The starting design was a 117-residue nanobody (VHH) modelled against a HicA family toxin from a Bacillota type II toxin-antitoxin system. Its third hypervariable loop, CDR3, lay along a strand of the toxin and reached the neighbouring helical surface.

Target sequence: MPHYEKLYRKMKNNPKDVRFEDLEKLMTRVGGFETLPGKGDHVVFVHPDTGVQITVDTRGKRKPLKRYIVNDCLKLFDELNPDFGKEE

Starting binder sequence: QLQLVESGGGLVQAGGSLRLSCTASGSNYNMGWFRQGPGKEREFVASISAGGDDIYYVDSVKGRFTISRDNAKNTLYLQMNSLKSEDTAVYYCAAAEAGYISRYDHWGKGTRVTVSS

Predicted starting complex, target first:
Amino acid sequence: MPHYEKLYRKMKNNPKDVRFEDLEKLMTRVGGFETLPGKGDHVVFVHPDTGVQITVDTRGKRKPLKRYIVNDCLKLFDELNPDFGKEE
Amino acid sequence: QLQLVESGGGLVQAGGSLRLSCTASGSNYNMGWFRQGPGKEREFVASISAGGDDIYYVDSVKGRFTISRDNAKNTLYLQMNSLKSEDTAVYYCAAAEAGYISRYDHWGKGTRVTVSS
Repeated sequence: MPHYEKLYRKMKNNPKDVRFEDLEKLMTRVGGFETLPGKGDHVVFVHPDTGVQITVDTRGKRKPLKRYIVNDCLKLFDELNPDFGKEE
Repeated sequence: QLQLVESGGGLVQAGGSLRLSCTASGSNYNMGWFRQGPGKEREFVASISAGGDDIYYVDSVKGRFTISRDNAKNTLYLQMNSLKSEDTAVYYCAAAEAGYISRYDHWGKGTRVTVSS
């Protein structure tokens, strides 16, 4: 999955410039998460196997996400997908 | 330490209904139901946020099960209608501290549901 490895690395290196569309792709296509509609501009990522959930303010999806949201999502992604992106 | 106590399990014929309850010793938790069938891994069934606004169901129970909560009583419910033999499992109440990140770290002992044909 070289496409998603590039996306992941971009997010890790520059979390202040991540929009919801890109985060959603990584979390759902690779991360094992599903999305549920939340209130207003919020979306819930749920990991069905573990019950881990995170509620994300998408900021209308056109603005970059707040940096801490991106970093917390990536932290959960890493915990649930520890072998992702192994280059060795 | 948060305590979760399930009740309402039992033996029921296919097509029947049961209502599960879970009383929590505290408040401000996202709550969920999980189940473990014979020879299967535990699976997620449904969840409801602390405020009651965000509800999620696994596809296999949509339209048949309804999760709800009564925050005044710190009680979580699962109304199970149109039960099938595949719904036979031990059902667990689970809780996570409310917040934008939830981890289900608190579990009840479970209540057994058996659906016979």

Residues are numbered sequentially along each chain, not by an antibody scheme. Binder Y100 and S102 made main-chain hydrogen bonds with target T55 and Q53, respectively. Binder Y100 and I101 rested against target I54 and D72, and binder R103 formed a salt bridge with target E79. Binder F34, F44 and Y104 covered the target's turn around P48 and G51, while binder Y56 lay on target L36. All structures and effects described here came from computation, with no experimental measurement.

## Variant 1: D54L

Binding to the target under D54L was predicted to improve. The aspartate, in the binder's CDR2 loop, had only grazed target K39, whereas leucine settled against V44 on the target's sheet. Nearby, binder F34 moved from target G51 to T50, and binder F44 took up G51. A nonpolar residue probably suited this patch better than a carboxylate, which is costly to withdraw from water. This variant became the parent, the design on which further substitutions were made and judged.

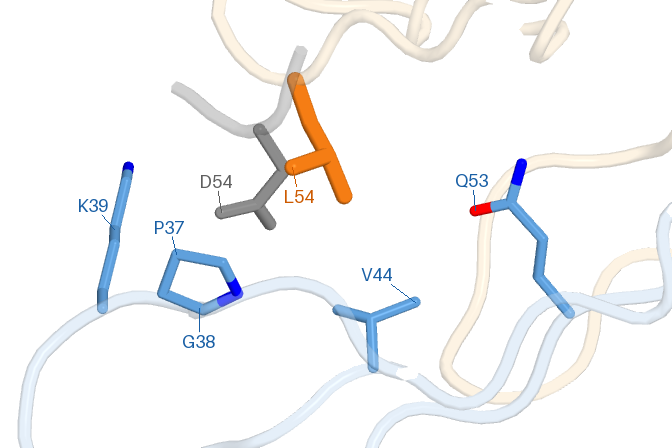
D54L with target P37, G38, K39, V44 and Q53, showing the old side chain in gray, the new one in orange and the target's residues in blue. In every panel, a dashed line is a polar contact in that particular model; the discussion ignores those that don't recur across predictions.

## Variant 2: R103Y

With R103Y, the binder was expected to bind about as tightly as the parent. The salt bridge to E79 on the target's helical surface gave way to a hydrogen bond with the same residue, and the ring lay against target V52 and L76. The added nonpolar contact may have offset the lost charge pairing. R103 was retained.

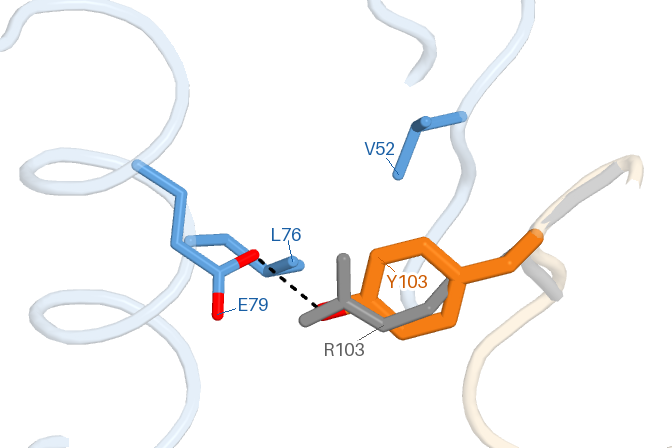
R103Y beside target V52, L76 and E79.

## Variant 3: L54V

For L54V, predicted binding held roughly steady. The shorter valine only skimmed target L36, P37 and V44, where leucine had sat firmly on V44. This suggested that the earlier gain owed more to removing the aspartate than to that particular contact. The parent kept L54.

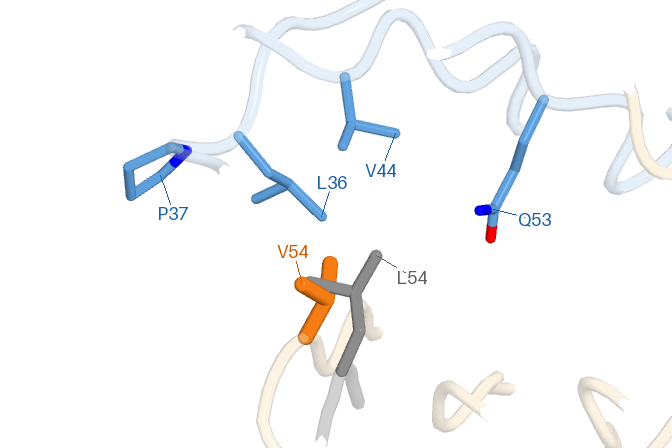
L54V near target L36, P37, V44 and Q53.

## Variant 4: L54F

L54F was expected to leave the strength of the complex essentially unchanged. Phenylalanine gave up the contact with target V44 and merely brushed P37. Again a nonpolar residue served without fitting closely, and the substitution was not carried forward.

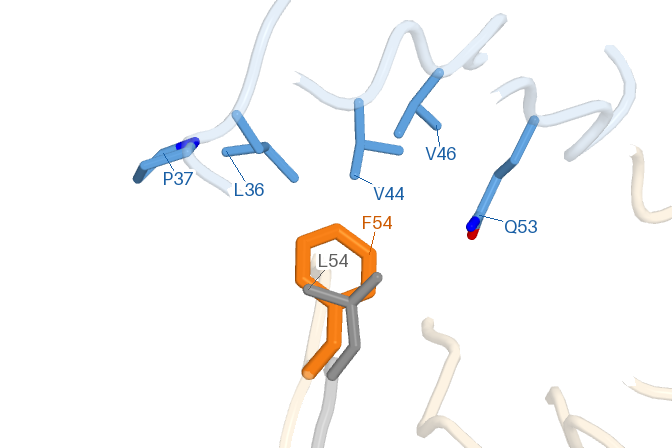
L54F with target L36, P37, V44, V46 and Q53.

## Variant 5: L54W

The complex between the target and the L54W variant was modelled as about as tight as the parent's. The broad indole reached target L36 and Q53 as well as V44. Binder D53 gained contact with target K39 and binder Y104 a hydrogen bond to target Q53, while binder I101 lost its contact with target D72. The wider coverage brought no clear advantage, so leucine stayed.

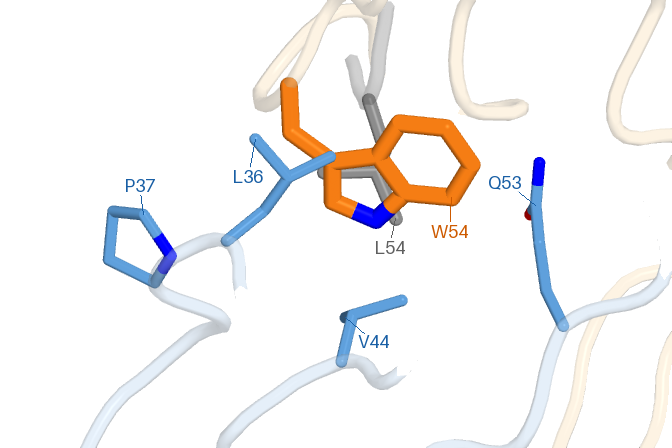
L54W against target L36, P37, V44 and Q53.

## Variant 6: S102G

The predicted effect of S102G was much weaker binding. Serine had paired its main chain with that of target Q53, but the variant could not be placed reliably on the target. Glycine can make the same backbone hydrogen bond, so its greater flexibility was a plausible cause: a looser CDR3 would pay more to line up along the strand. The parent was kept.

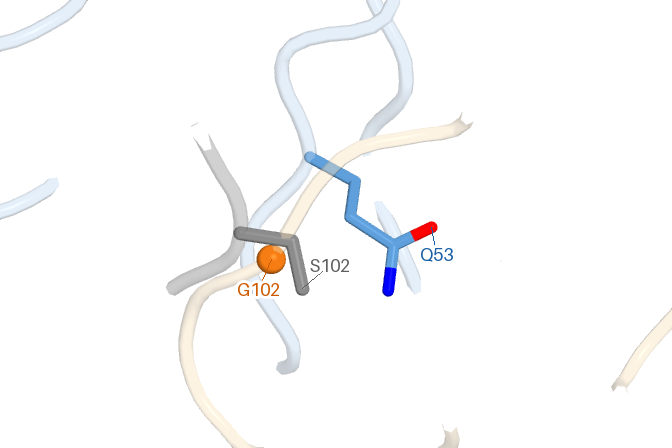
S102G opposite target Q53.

## Variant 7: I101S

Binding under I101S was predicted to be severely impaired. Isoleucine had spanned target I54 on the strand and D72 on the helix, and with serine no dependable bound structure emerged. A small polar side chain presumably could not replace the hydrocarbon that filled this space. I101 remained in the parent.

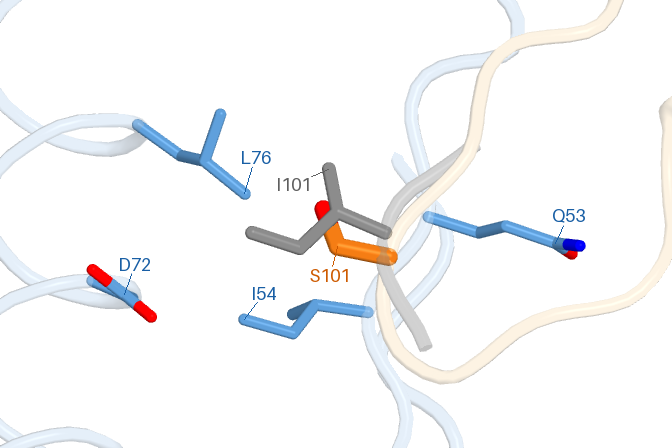
I101S with target Q53, I54, D72 and L76.

## Variant 8: Y56A, I101V and Y104S

With Y56A, I101V and Y104S together, the binder was expected to bind far less tightly. In the parent, Y56 hydrogen-bonded to target E34 and lay on L36 and V46, I101 met target I54 and D72, and Y104 covered target G51. Each substitution shortened a contacting side chain, and the binder's position became uncertain. The loss could not be assigned to any one of them, and none was kept.

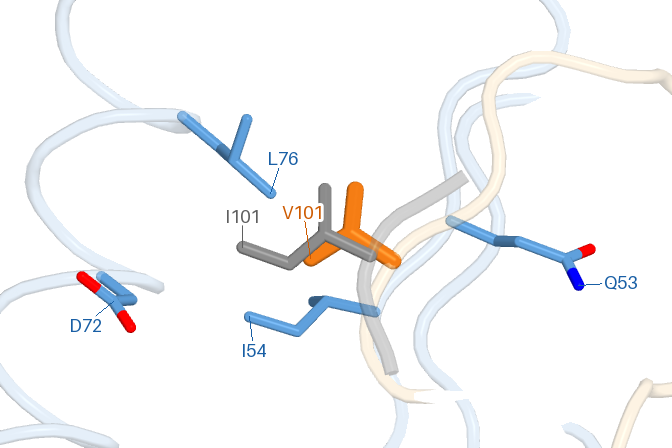
The I101V substitution among target Q53, I54, D72 and L76.

## Variant 9: Y56H

For Y56H, computed binding to the target was lower. Histidine kept the contact with target L36 and engaged P37, including a hydrogen bond to its backbone, but lost tyrosine's hold on E34 and V46. The framework contacts also changed: binder F34 and F44 left target T50 and G51, and F44 met target L36. Binder R42 bonded to the backbone of target D49, while binder E41 came close to that residue's like charge. Either the lost contacts or this repulsion may have contributed, and Y56 was retained.

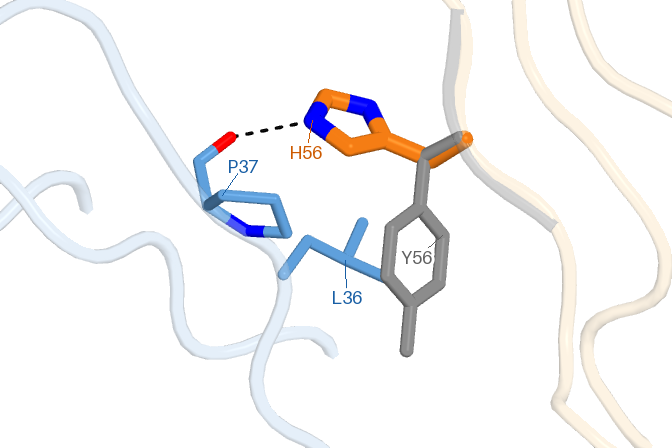
Y56H with target L36 and P37, the parent superimposed on the variant's pose.

## Variant 10: Y104P

Y104P was expected to weaken the complex greatly. The tyrosine had lain over target G51, whose lack of a side chain allows a close approach, and the proline variant gave no trustworthy binding arrangement. Proline both removes the aromatic surface and restricts the backbone, either of which could have unsettled CDR3. The parent was unchanged.

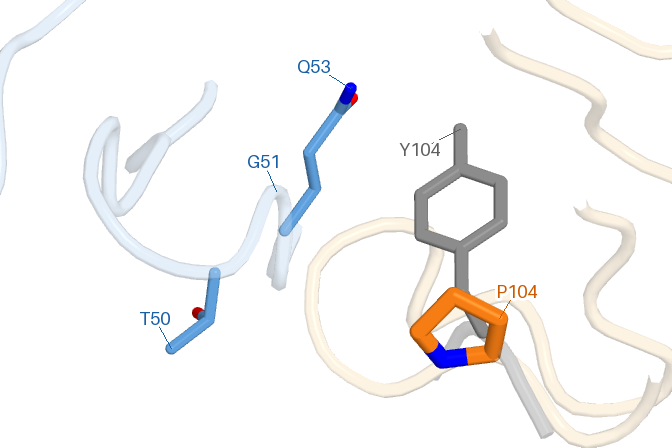
Y104P near target T50, G51 and Q53, the variant superimposed on the parent's pose.

## Variant 11: Y56G

The complex between the target and the Y56G variant was predicted to be about as tight as the parent's. Glycine lost the interactions with target E34 and V46 and made only glancing contact with L36 and P37. The binder shifted, moving its F34 from target T50 to P48, lifting its F44 off target G51 and breaking the salt bridge from its R103 to target E79. Binder E41 and R42 approached target D49, much as they had with histidine.

The contacts did not explain why glycine was tolerated when histidine was not, although the altered pose may have compensated. The parent kept Y56.

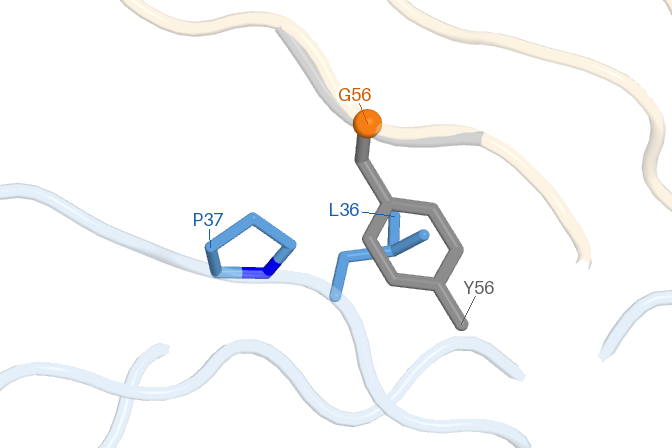
Y56G with target L36 and P37, the parent overlaid on the variant's pose.

## Variant 12: D53L, Y100F and I101G

The computed effect of D53L, Y100F and I101G was far weaker binding. Together they removed binder D53's salt bridge to target K39, the Y100 hydroxyl available to target D72, and the I101 side chain that met target I54 and D72. No reliable complex was obtained. The result with I101S made I101G a reasonable suspect, but its share was not isolated. All three were discarded.

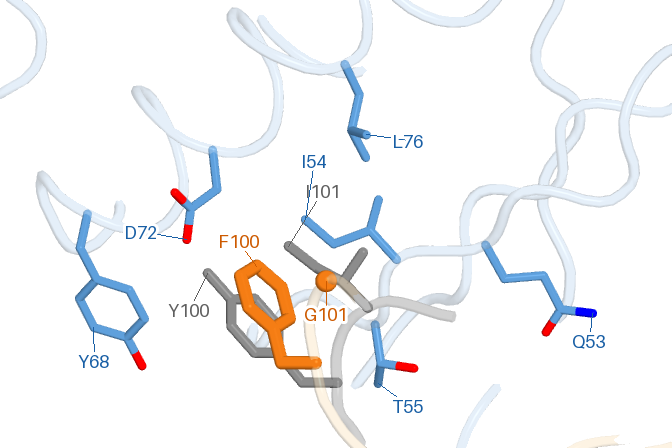
Y100F and I101G with target Q53, I54, T55, Y68, D72 and L76, the variant overlaid on the parent's pose.

## Variant 13: G99S

Modelled binding to the target improved under G99S. Neither glycine nor serine made a lasting contact with the target, and the adjacent binder Y100 lost its packing against target D72 while keeping the hydrogen bond. The contacts therefore did not account for the gain. Serine may have limited the loop's flexibility just ahead of the segment that paired with the target strand. This variant became the parent.

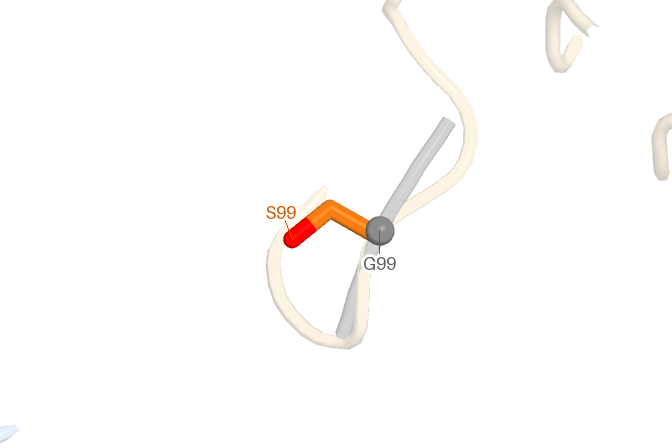
G99S in the binder, with no target residue near enough to be drawn.

## Variant 14: Y100W, S102G and Y104L

With Y100W, S102G and Y104L, the binder was expected to bind much less tightly. The parent's Y100 fitted against target I54, Y68 and I69 and bonded to T55 and D72, its S102 paired with target Q53, and its Y104 covered target G51. The variant had no well-defined placement. Because S102G alone had caused a large loss, little could be inferred about the tryptophan or leucine. None was carried forward.

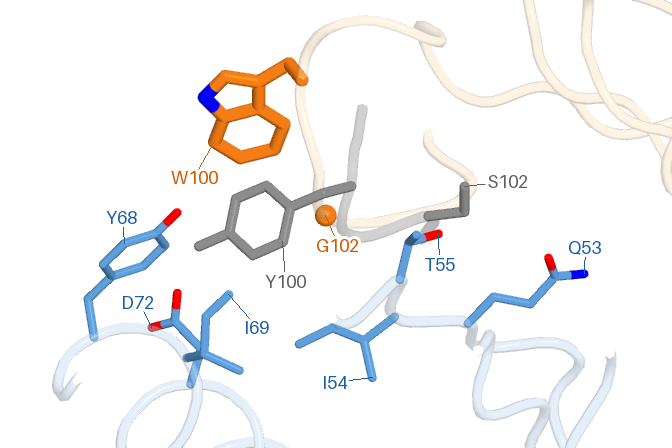
Y100W and S102G alongside target Q53, I54, T55, Y68, I69 and D72.

## Variant 15: I55Y

For I55Y, predicted binding stayed about level. Both side chains at binder position 55 scarcely reached target L36. The neighbouring binder L54 lost its contacts with target L36 and V44 at no evident cost, consistent with the tolerance already seen there. I55 was retained.

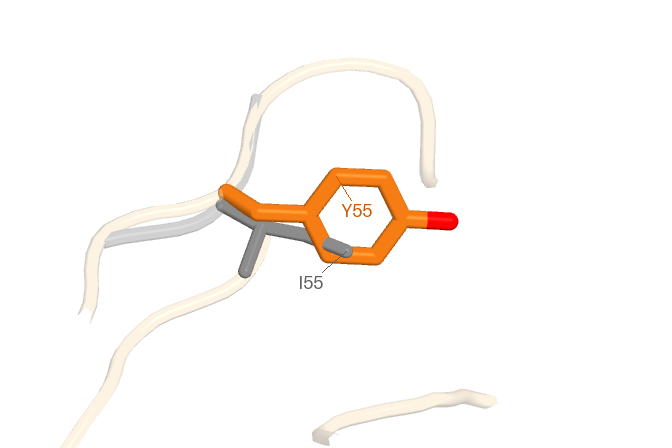
I55Y in the binder, with no target residue within drawing range.

## Variant 16: L54I, Y100F and S102V

L54I, Y100F and S102V together were expected to strengthen the complex. Isoleucine at binder position 54 kept the contact with target V44 but not L36. Binder F100 preserved the main-chain bond to target T55 and lay against target I54 and D72, giving up the hydrogen bond to D72 and the contacts with Y68 and I69. Binder V102 maintained the backbone pairing with target Q53 and added side-chain contact with it.

Valine's branched side chain favors an extended backbone and may have suited this pairing, although no substitution could be credited separately. All three passed into the new parent.

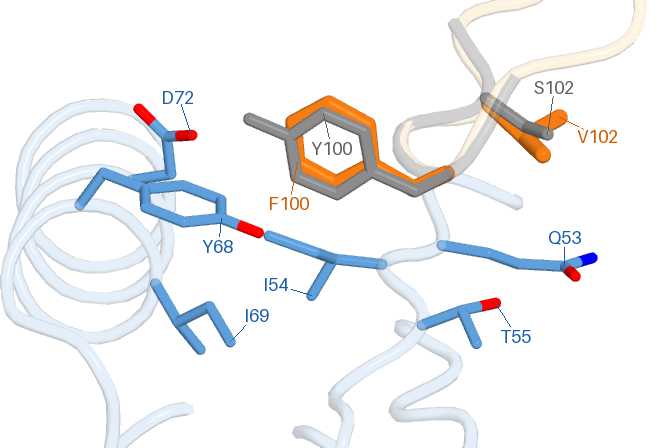
Y100F and S102V with target Q53, I54, T55, Y68, I69 and D72.

## Variant 17: F100Y

The complex between the target and the F100Y variant was predicted to be tighter than the parent's. Restoring the hydroxyl restored the hydrogen bond to target D72, and the ring again met Y68 and I69 while the contacts with target I54 and T55 persisted. The hydroxyl probably both satisfied the carboxylate and oriented the ring against the helix. By implication, the preceding gain had come from L54I, S102V or both. This variant became the parent.

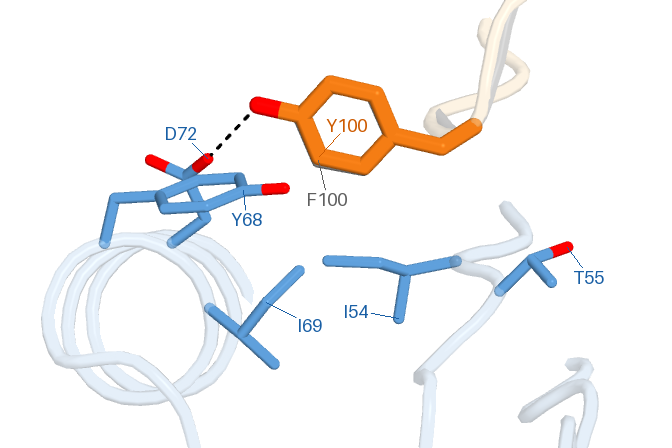
F100Y among target I54, T55, Y68, I69 and D72.

## Variant 18: V102Y

The expected effect of V102Y was weaker binding. Tyrosine kept valine's backbone pairing and contact with target Q53 and added a further hydrogen bond to it. Binder I101 moved from target D72 to L76, and binder R103 gained contact with target V52. The added contacts did not explain the decline, but the bulky ring may have disturbed the seating of the loop. V102 was retained.

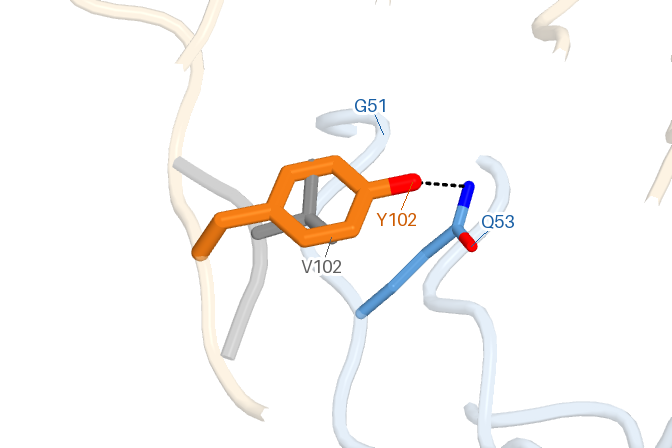
V102Y beside target G51 and Q53.

## The final design

The best design was variant 17, which differed from the start by D54I, G99S and S102V. It was predicted to bind far better than the starting design, and its interface was modelled with confidence.

Final binder sequence: QLQLVESGGGLVQAGGSLRLSCTASGSNYNMGWFRQGPGKEREFVASISAGGDIIYYVDSVKGRFTISRDNAKNTLYLQMNSLKSEDTAVYYCAAAEASYIVRYDHWGKGTRVTVSS

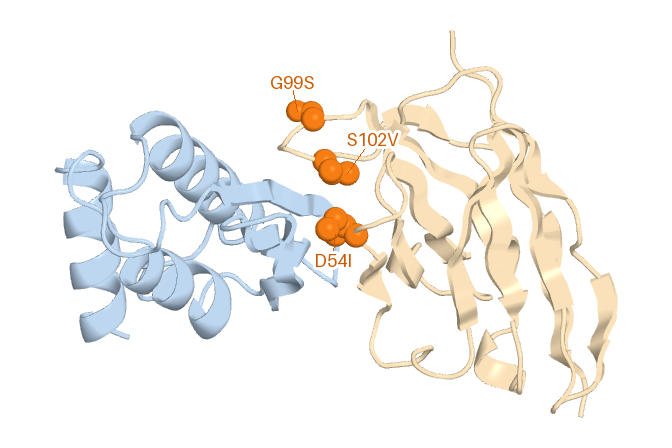
The whole final complex, with the target in pale blue, the binder in pale orange and the side chains that differ from the start as orange spheres.

The predictions favored a binder whose CDR3 paired with the target strand at Q53 and T55. At binder position 100 they preferred tyrosine to phenylalanine, with the ring against target I54, Y68 and I69 and the hydroxyl bonded to D72. They favored a substantial nonpolar residue at 101, serine over glycine at 99, and a compact residue such as valine at 102. Binder Y104 covered target G51, while either arginine or tyrosine at 103 could engage target E79.

Around CDR2 the predictions were more permissive, accepting nonpolar residues of varied size at binder position 54, where the final model placed isoleucine against target G38. Binder D53 paired with target K39, and binder F34 and F44 covered the target's turn. Binder Y56 bonded to target E34 and lay across L36, V46 and P48, although glycine was tolerated there in a shifted pose. The binder residues to avoid, by these predictions, were aspartate at 54, histidine at 56 and tyrosine at 102, and above all serine at 101, glycine at 102 and proline at 104.